The target is bacterial phosphopantetheine adenylyltransferase, an enzyme of coenzyme A biosynthesis. Its site for this minibinder is an exposed strand edge flanked by helices and loops. Every structure here is computed, and each change in binding is a prediction rather than a measurement.

Target sequence: MGKVAIYPGAFDPLTYGHIDIVERALEIFDKVILAIAHDAEKKSLFTMEERVEMAKLIFKDNPHLIVDSFKGLLVTYVEKTNAKVLLRGLRATSDFEYEFHMASMNRSLSTHLDTLFMMTSKDYFFVSSRTIKQVAKLGGTVEGLVPDLVARRLKAKFKLPVSKKRLIGWED

Starting binder sequence: DDDDFVLRVIHKDPEIEREANEINKRFRREYEENRSEISLADMIKRFIEYLSRRYDGWAIRFRWL

Here is the predicted structure of the unmutated complex.
């Protein structure tokens, strides 16, 4: 017990799979930093500000979970913190090769950094942010797979008017 | 290419943790005896596949030395 772990990711959006991993990590570590990565290519559904806000609301009652955001290289961000552990979630064994490759690429900067690979529980192994967005876009139900807040934000995102120039404010 | 590392299983159930780490020792021994045929990534992937069929709720701590 007693150290700080960083859990980096896009979290676009946060799912119960991610929350499961955070909760299990908080049984091991004093604090977990949920480090939300900026998407410079603008491929995320939610802006970084939206993702940070949702995470802060979801974890508002847990002072041991810190929400942060970063741009650029993960290793550069990690060096600025006192964290000694990098937390990575696995949904399937196929995720490991990518995650191990990433851990190995930064070896010279991370030889003193532990990586903790956590397998997602059986209840959530099929849950990914990509799958959640696909289901929500098609009008499917995501309740039970993401927090209710996230489900509502997904519905709002896919029901937005054609253009904000057209007047979200105008029509109100 | 004789990289050294820490690899350990963490689990809430002490019996599962002990059992999984005994199995870890066997996978590691096989890897070390067959490095020309088995990569570290392959060994860990095979171990993870084994754990996934038997247990839920595990994590693997990994660090290069």
């Amino acid at each position: 017990m007693g150290k700080v772990a960083i859990y980096p990711g896009a979290f676009d959006p946060l799912t119960y799979g991610h929350i499961d991993i955070v909760e299990r990590a908080l049984e091991i570590f004093d604090k977990v930093i949920l480090a939300i990565a900026h998407d410079a290519e603008k491929k995320s559904l939610f802006t970084m500000e939206e993702r940070v806000e949702m995470a802060k609301l979801i974890f508002k009652d847990n002072p041991h979970l810190i929400v942060d955001s970063f741009k650029g290289l993960l290793v550069t961000y990690v060096e600025k913190t006192n964290a000694k552990v990098l937390l990575r979630g696995l949904r399937a064994t196929s995720d490991f090769e990518y995650e191990f490759h990433m851990a190995s690429m930064n070896r010279s900067l991370s030889t003193h950094l532990d990586t903790l690979f956590m397998m997602t529980s059986k209840d959530y192994f099929f849950v990914s942010s990509r799958t959640i967005k696909q289901v929500a876009k098609l009008g499917g139900t995501v309740e039970g797979l993401v927090p209710d807040l996230v489900a509502r934000r997904l519905k709002a995102k896919f029901k937005l008017p054609v253009s904000k120039k057209r007047l979200i404010g105008w029509e109100d | 290419d004789d990289d050294d590392f820490v690899l350990r299983v963490i689990h809430k159930d002490p019996e599962i943790e002990r059992e999984a780490n005994e199995i870890n020792k066997r996978f590691r021994r096989e890897y070390e005896e067959n490095r020309s045929e088995i990569s570290l990534a392959d060994m860990i992937k095979r171990f993870i596949e084994y754990l996934s069929r038997r247990y839920d709720g595990w994590a693997i701590r990994f660090r290069w030395l």

The starting binder, the first lead, pairs its second strand with target Thr115 and Phe117, while its second helix rests against target Thr93, Phe96, Glu97 and Phe100. Substitutions always refer to the binder.

## Design 1: L40F/R63K

Binder Leu40 touches target Phe100, and binder Arg63 forms a salt bridge with target Asp114. What does L40F/R63K do?

It brings a large predicted loss. Phe40 still meets target Phe100, but binder Ala41 and Ile44 leave that ring, and Lys63 lacks the bridge. Extra bulk may disturb the helix's seating, though neither substitution is isolated.

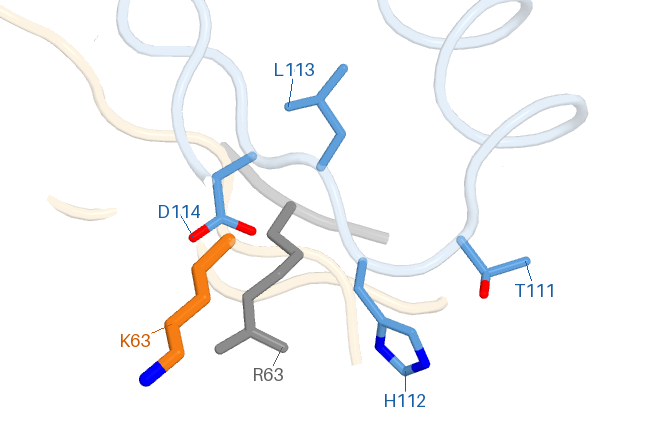
R63K near target Asp114, with the old side chain gray, the new one orange and target residues blue. In every panel, a dashed line is a polar contact in that particular model; the text follows the consensus of the predictions, so the two can differ.

## Design 2: D56R

Binder loop residue Asp56 only grazes target Ser121 and Lys122. How does D56R fare?

The predicted loss is large. Arg56 sits near target Arg24, and binder Trp58 loses its backbone hydrogen bond to that residue. Repulsion between positive charges is a likely cause.

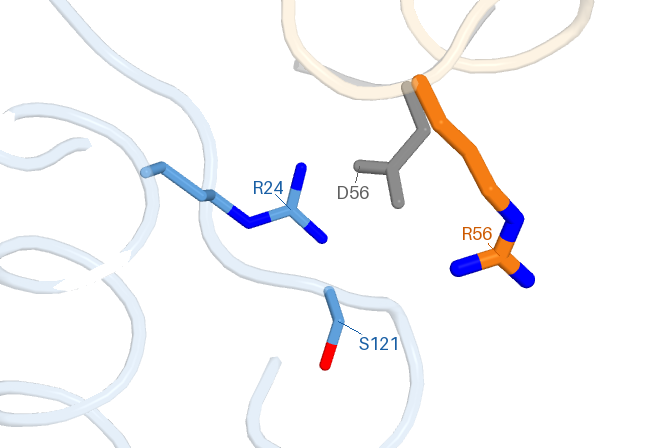
D56R with target Arg24 and Ser121, the old binder overlaid on the new pose.

## Design 3: E30Y/W58F

Binder Glu30, in the first helix, has no lasting target contact, while strand residue Trp58 meets target Met119 and Arg24. What follows from E30Y/W58F?

Predicted binding is essentially unchanged, so the lead stays. Phe58 drops the backbone hydrogen bond to target Arg24 but still covers Met119, suggesting that a smaller ring suffices.

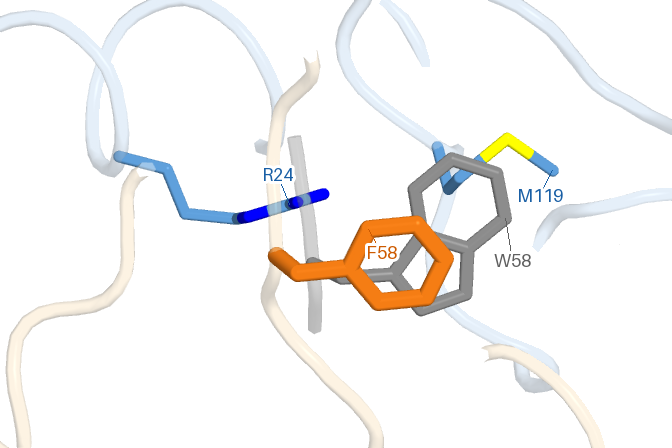
W58F beside target Arg24 and Met119.

## Design 4: A41M/R61Y

Binder helix residue Ala41 touches target Phe100, and strand residue Arg61 pairs its charge with target Asp114. What comes of A41M/R61Y?

A predicted gain makes this the current lead. Met41 reaches target Phe96, Glu97 and Phe100, while Tyr61 touches target Met1 and hydrogen-bonds to Asp114. Both plausibly bury more surface.

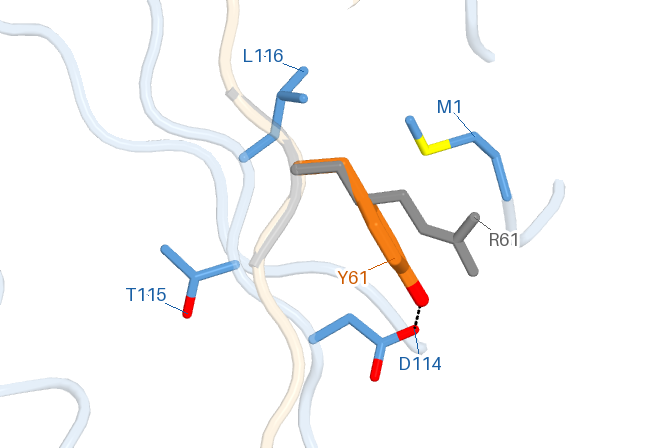
R61Y among target Met1, Asp114 and Leu116.

## Design 5: D56K/W64H

Binder Asp56 now rests against target Lys122, and strand residue Trp64 against target Phe100, Ser104 and Arg107. How does D56K/W64H compare?

It suffers a large predicted loss. Lys56 has no stable partner, His64 engages only target Arg107, and binder Trp58 loses its backbone hydrogen bonds to the target. Charge reversal, the smaller ring or both may be responsible.

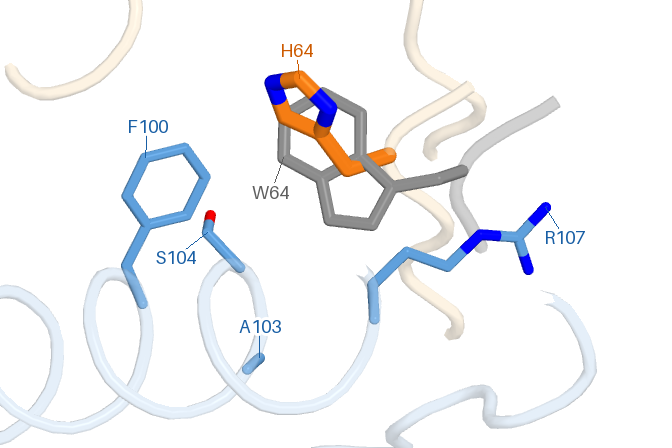
W64H with target Phe100, Ser104 and Arg107.

## Design 6: F62L

Binder strand residue Phe62 lies against target Phe100 and Phe117, its backbone paired with Thr115. What does F62L change?

The result is a predicted gain and a new lead. Leu62 keeps those contacts and also nestles against target Thr115. Binder Phe5 replaces Leu40 and Ile44 on target Phe100, while binder Tyr61 and Trp64 reach target Val85 and Ala103, respectively. The smaller side chain probably lets the sheet settle more closely.

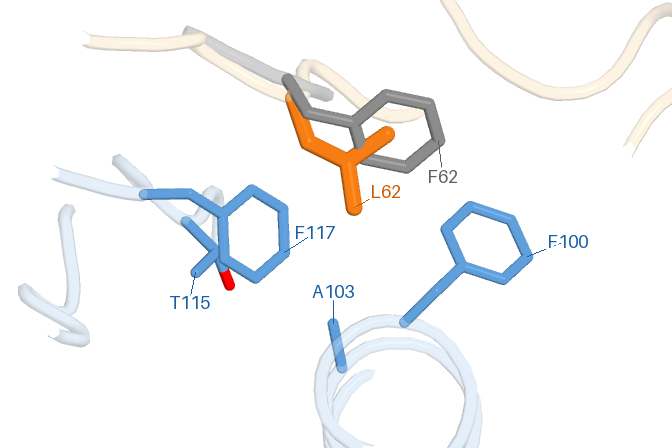
F62L among target Phe100, Thr115 and Phe117.

## Design 7: Y61R

Binder Tyr61 touches target Val85 and Leu116 and hydrogen-bonds to Asp114. What happens when Y61R restores arginine?

A loss is predicted. Arg61 regains its salt bridge with target Asp114, but leaves Val85 and lies near target Lys3. Tyrosine seems better suited to this partly hydrophobic patch with a positive neighbor.

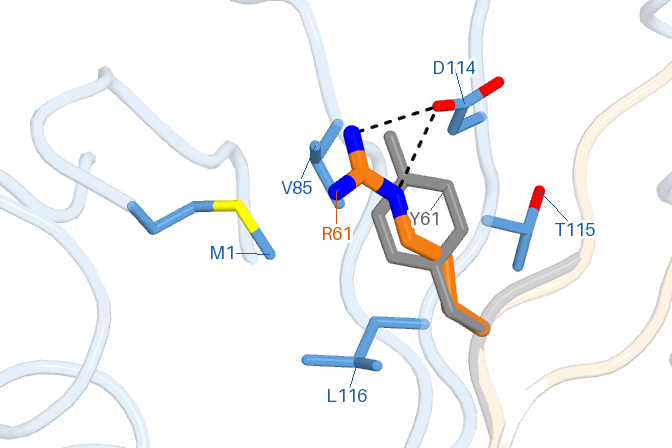
Y61R near target Val85, Asp114 and Leu116.

## Design 8: E49D/G57L

Binder helix residue Glu49 contacts target Thr93, and strand residue Gly57 skims target Arg24. Does E49D/G57L matter?

The prediction hardly moves, and neither substitution is kept. Asp49 withdraws from target Thr93, while Leu57 meets target Arg24 and Ser121. The effects may be small or may cancel.

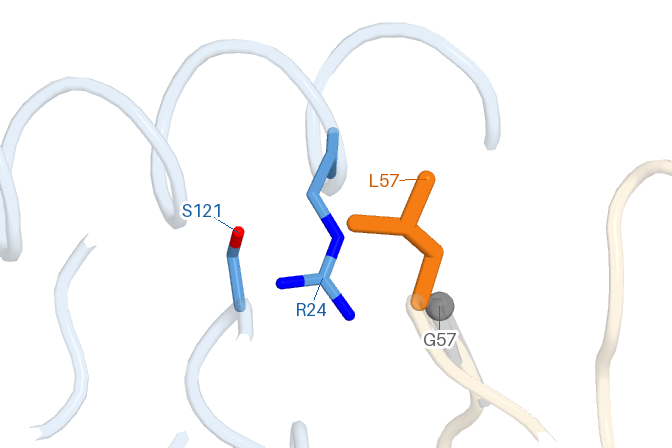
G57L beside target Arg24 and Ser121.

## Design 9: G57A/L62F

With binder Gly57 just reaching target Arg24, and binder Leu62 against target Phe100, Thr115 and Phe117, what does G57A/L62F yield?

It yields a predicted loss. Ala57 adds a backbone hydrogen bond to target Arg24, but the contacts that accompanied Leu62 are undone. Given design 6, the returning phenylalanine is the likelier cause.

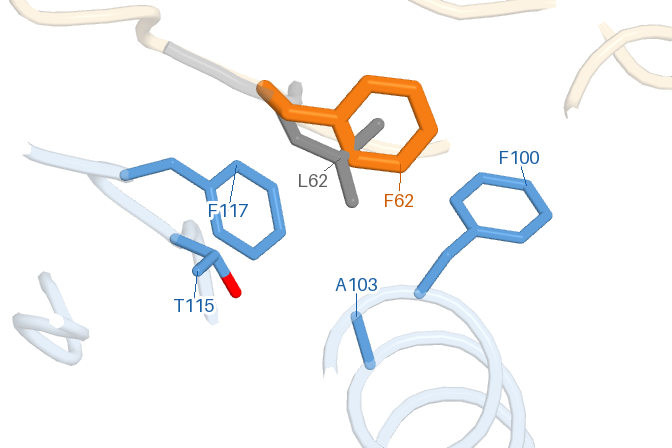
L62F with target Phe100, Thr115 and Phe117.

## Design 10: K25E

Binder Lys25, in the first helix, makes no persistent target contact. What is the effect of K25E?

Predicted binding stays level, and the current lead remains. Glu25 finds no partner either, so its charge probably lies too far away to matter.

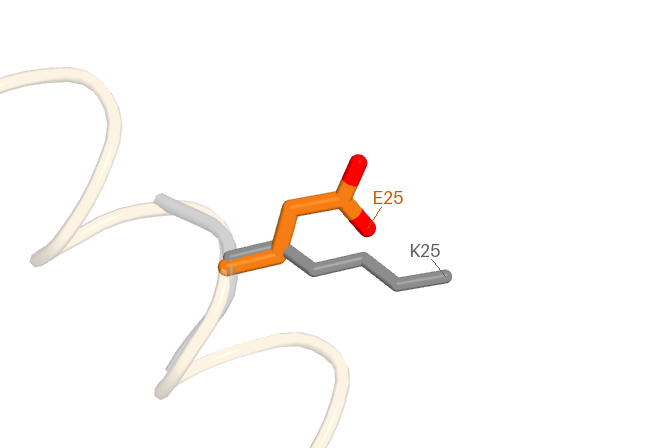
K25E, with no target residue near enough to draw.

## Design 11: I60V

Binder Ile60 pairs its backbone with target Phe117. How does I60V perform?

There is no clear predicted change, and isoleucine stays. Val60 preserves the pairing, as might be expected of another branched residue that favors strands.

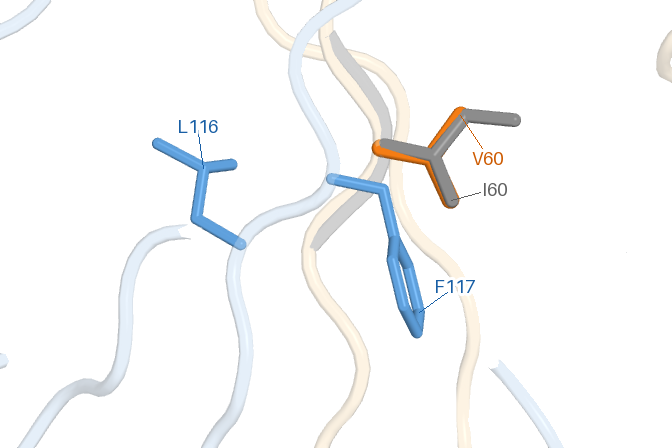
I60V alongside target Leu116 and Phe117.

## Design 12: K12N/S52G

Binder loop residue Lys12 forms a salt bridge with target Glu27, and helix residue Ser52 brushes target Thr93 and Met119. Where does K12N/S52G land?

It roughly ties the current lead in predicted binding and is set aside. Asn12 gives up the bridge, and Gly52 scarcely reaches target Lys122. The bridge may contribute little.

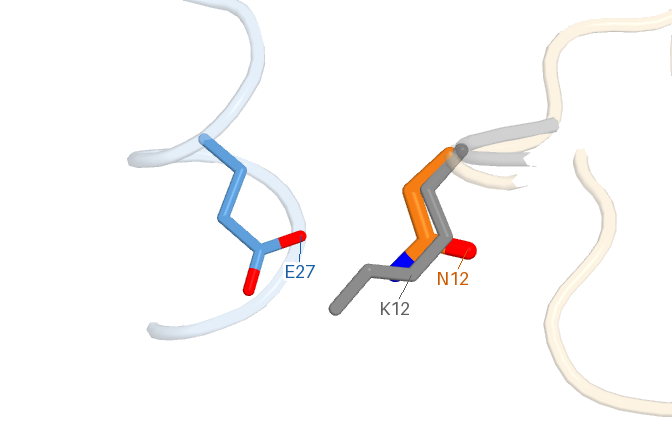
K12N near target Glu27.

## Design 13: W58M/R63N

Binder Trp58 covers target Met119 and makes backbone hydrogen bonds to it and Arg24, while binder Arg63 touches target Asp114. What about W58M/R63N?

Neither gain nor loss is predicted, leaving the lead in place. Met58 retains those interactions, and Asn63 hydrogen-bonds to target Asp114. Position 58 apparently does not require an aromatic ring.

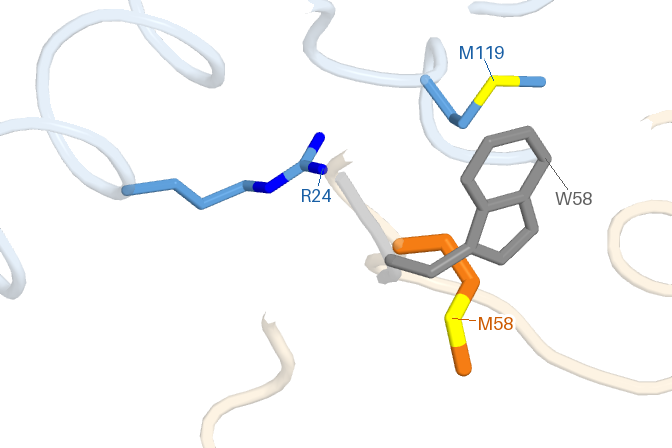
W58M with target Arg24 and Met119.

## Design 14: K12R/A59S

Binder Lys12 pairs with target Glu27, and strand residue Ala59 sits against target Leu116 and Met118. What does K12R/A59S bring?

It brings a predicted gain and becomes the current lead. Arg12 keeps the salt bridge, while Ser59 keeps the packing and hydrogen-bonds to target Arg24, as does binder Gly57's backbone. The added hydroxyl may help, but its contribution is not isolated.

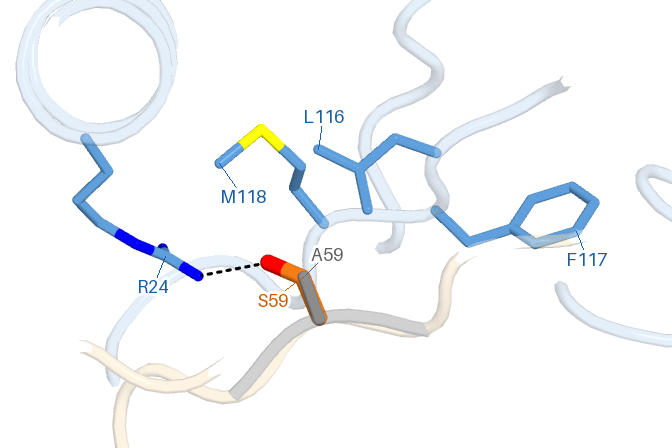
A59S among target Arg24, Leu116 and Met118.

## Design 15: W58Y/W64F

Binder Trp58 engages target Arg24 and Met119, and binder Trp64 meets target Ala103, Ser104, Arg107 and Asp114. How does W58Y/W64F turn out?

A large predicted loss accompanies a shifted pose. Tyr58 loses its hold on target Met119, whose backbone now pairs with binder Ile60, and Phe64 pairs with target Thr115. The strand appears to slip out of register, and either substitution could be responsible.

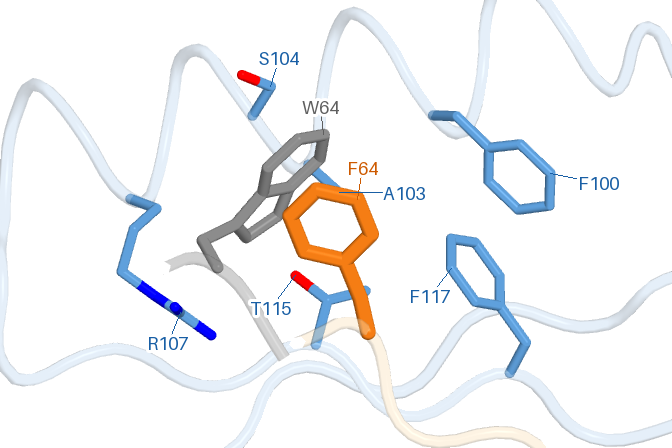
W64F with target Ala103, Ser104, Arg107 and Thr115, the old binder overlaid on the new pose.

## Design 16: F5Q

Binder Phe5, in the first strand, leans on target Phe100. What results from F5Q?

This single substitution causes a large predicted loss. Gln5 holds no target contact, and binder Ile60 stops packing against target Phe117. A polar amide is probably a poor replacement in this hydrophobic cluster.

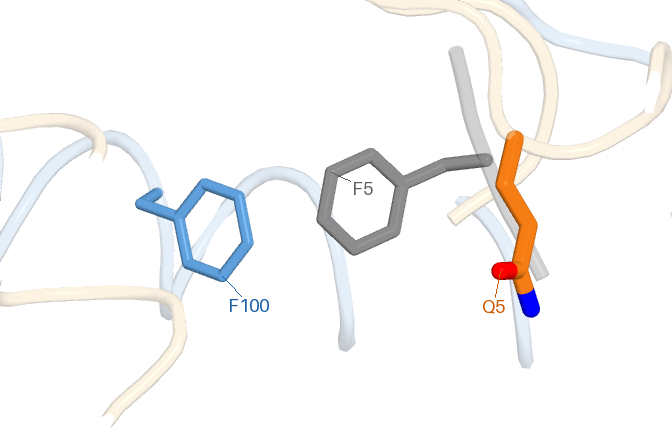
F5Q beside target Phe100.

## Design 17: F27H/G57E

Binder Phe27, in the first helix, lacks a stable target contact, while Gly57's backbone hydrogen-bonds to target Arg24. How does F27H/G57E do?

The prediction is a large loss. Glu57 loses that bond, and neighboring Asp56 loses interactions with target Ser121 and Lys122. Glutamate may distort this segment, or His27, still off the interface, may unsettle the binder's fold. The contacts cannot decide between these explanations.

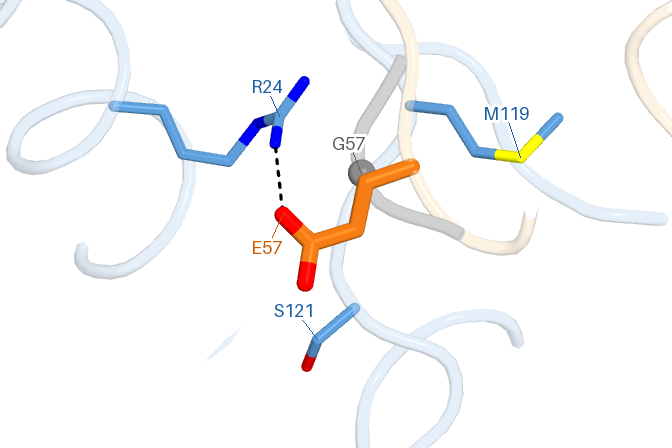
G57E near target Arg24, Met119 and Ser121.

## What the predictions favor

Design 14 is the best overall, carrying K12R/A41M/A59S/R61Y/F62L, with a large predicted gain over the start and a confidently modelled interface.

Final binder sequence: DDDDFVLRVIHRDPEIEREANEINKRFRREYEENRSEISLMDMIKRFIEYLSRRYDGWSIYLRWL

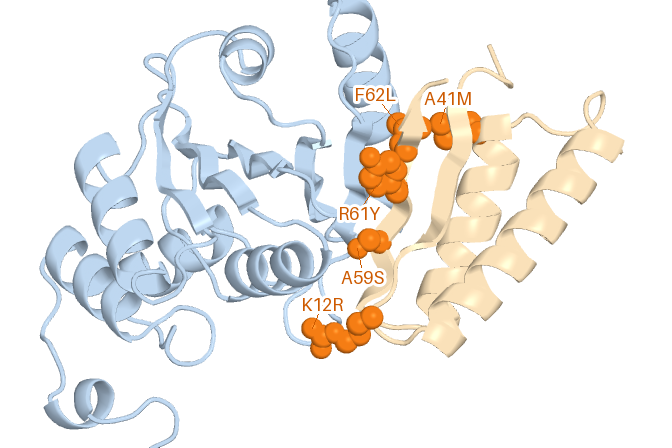
The final complex, with the target pale blue, the binder pale orange and side chains that differ from the start as orange spheres.

The predictions favor a binder strand whose positions 58, 60 and 62 pair with the backbones of target Met119, Phe117 and Thr115. The best-supported side chains are Leu62 rather than phenylalanine, Phe5 against target Phe100, and Tyr61 rather than arginine beside target Val85 and Asp114. Met41 against the target's aromatic helix face, a small polar Ser59 near target Arg24, and Arg12 by target Glu27 belong to predicted gains, but only in paired substitutions.

Binder position 58 appears to accept phenylalanine or methionine, position 60 valine, and position 25 a reversed charge. The predictions disfavor a positive charge at 56 and polar glutamine at 5. They also support keeping Trp64 and treating Phe40, His27 and Glu57 warily, although each of those predicted losses involves a second substitution.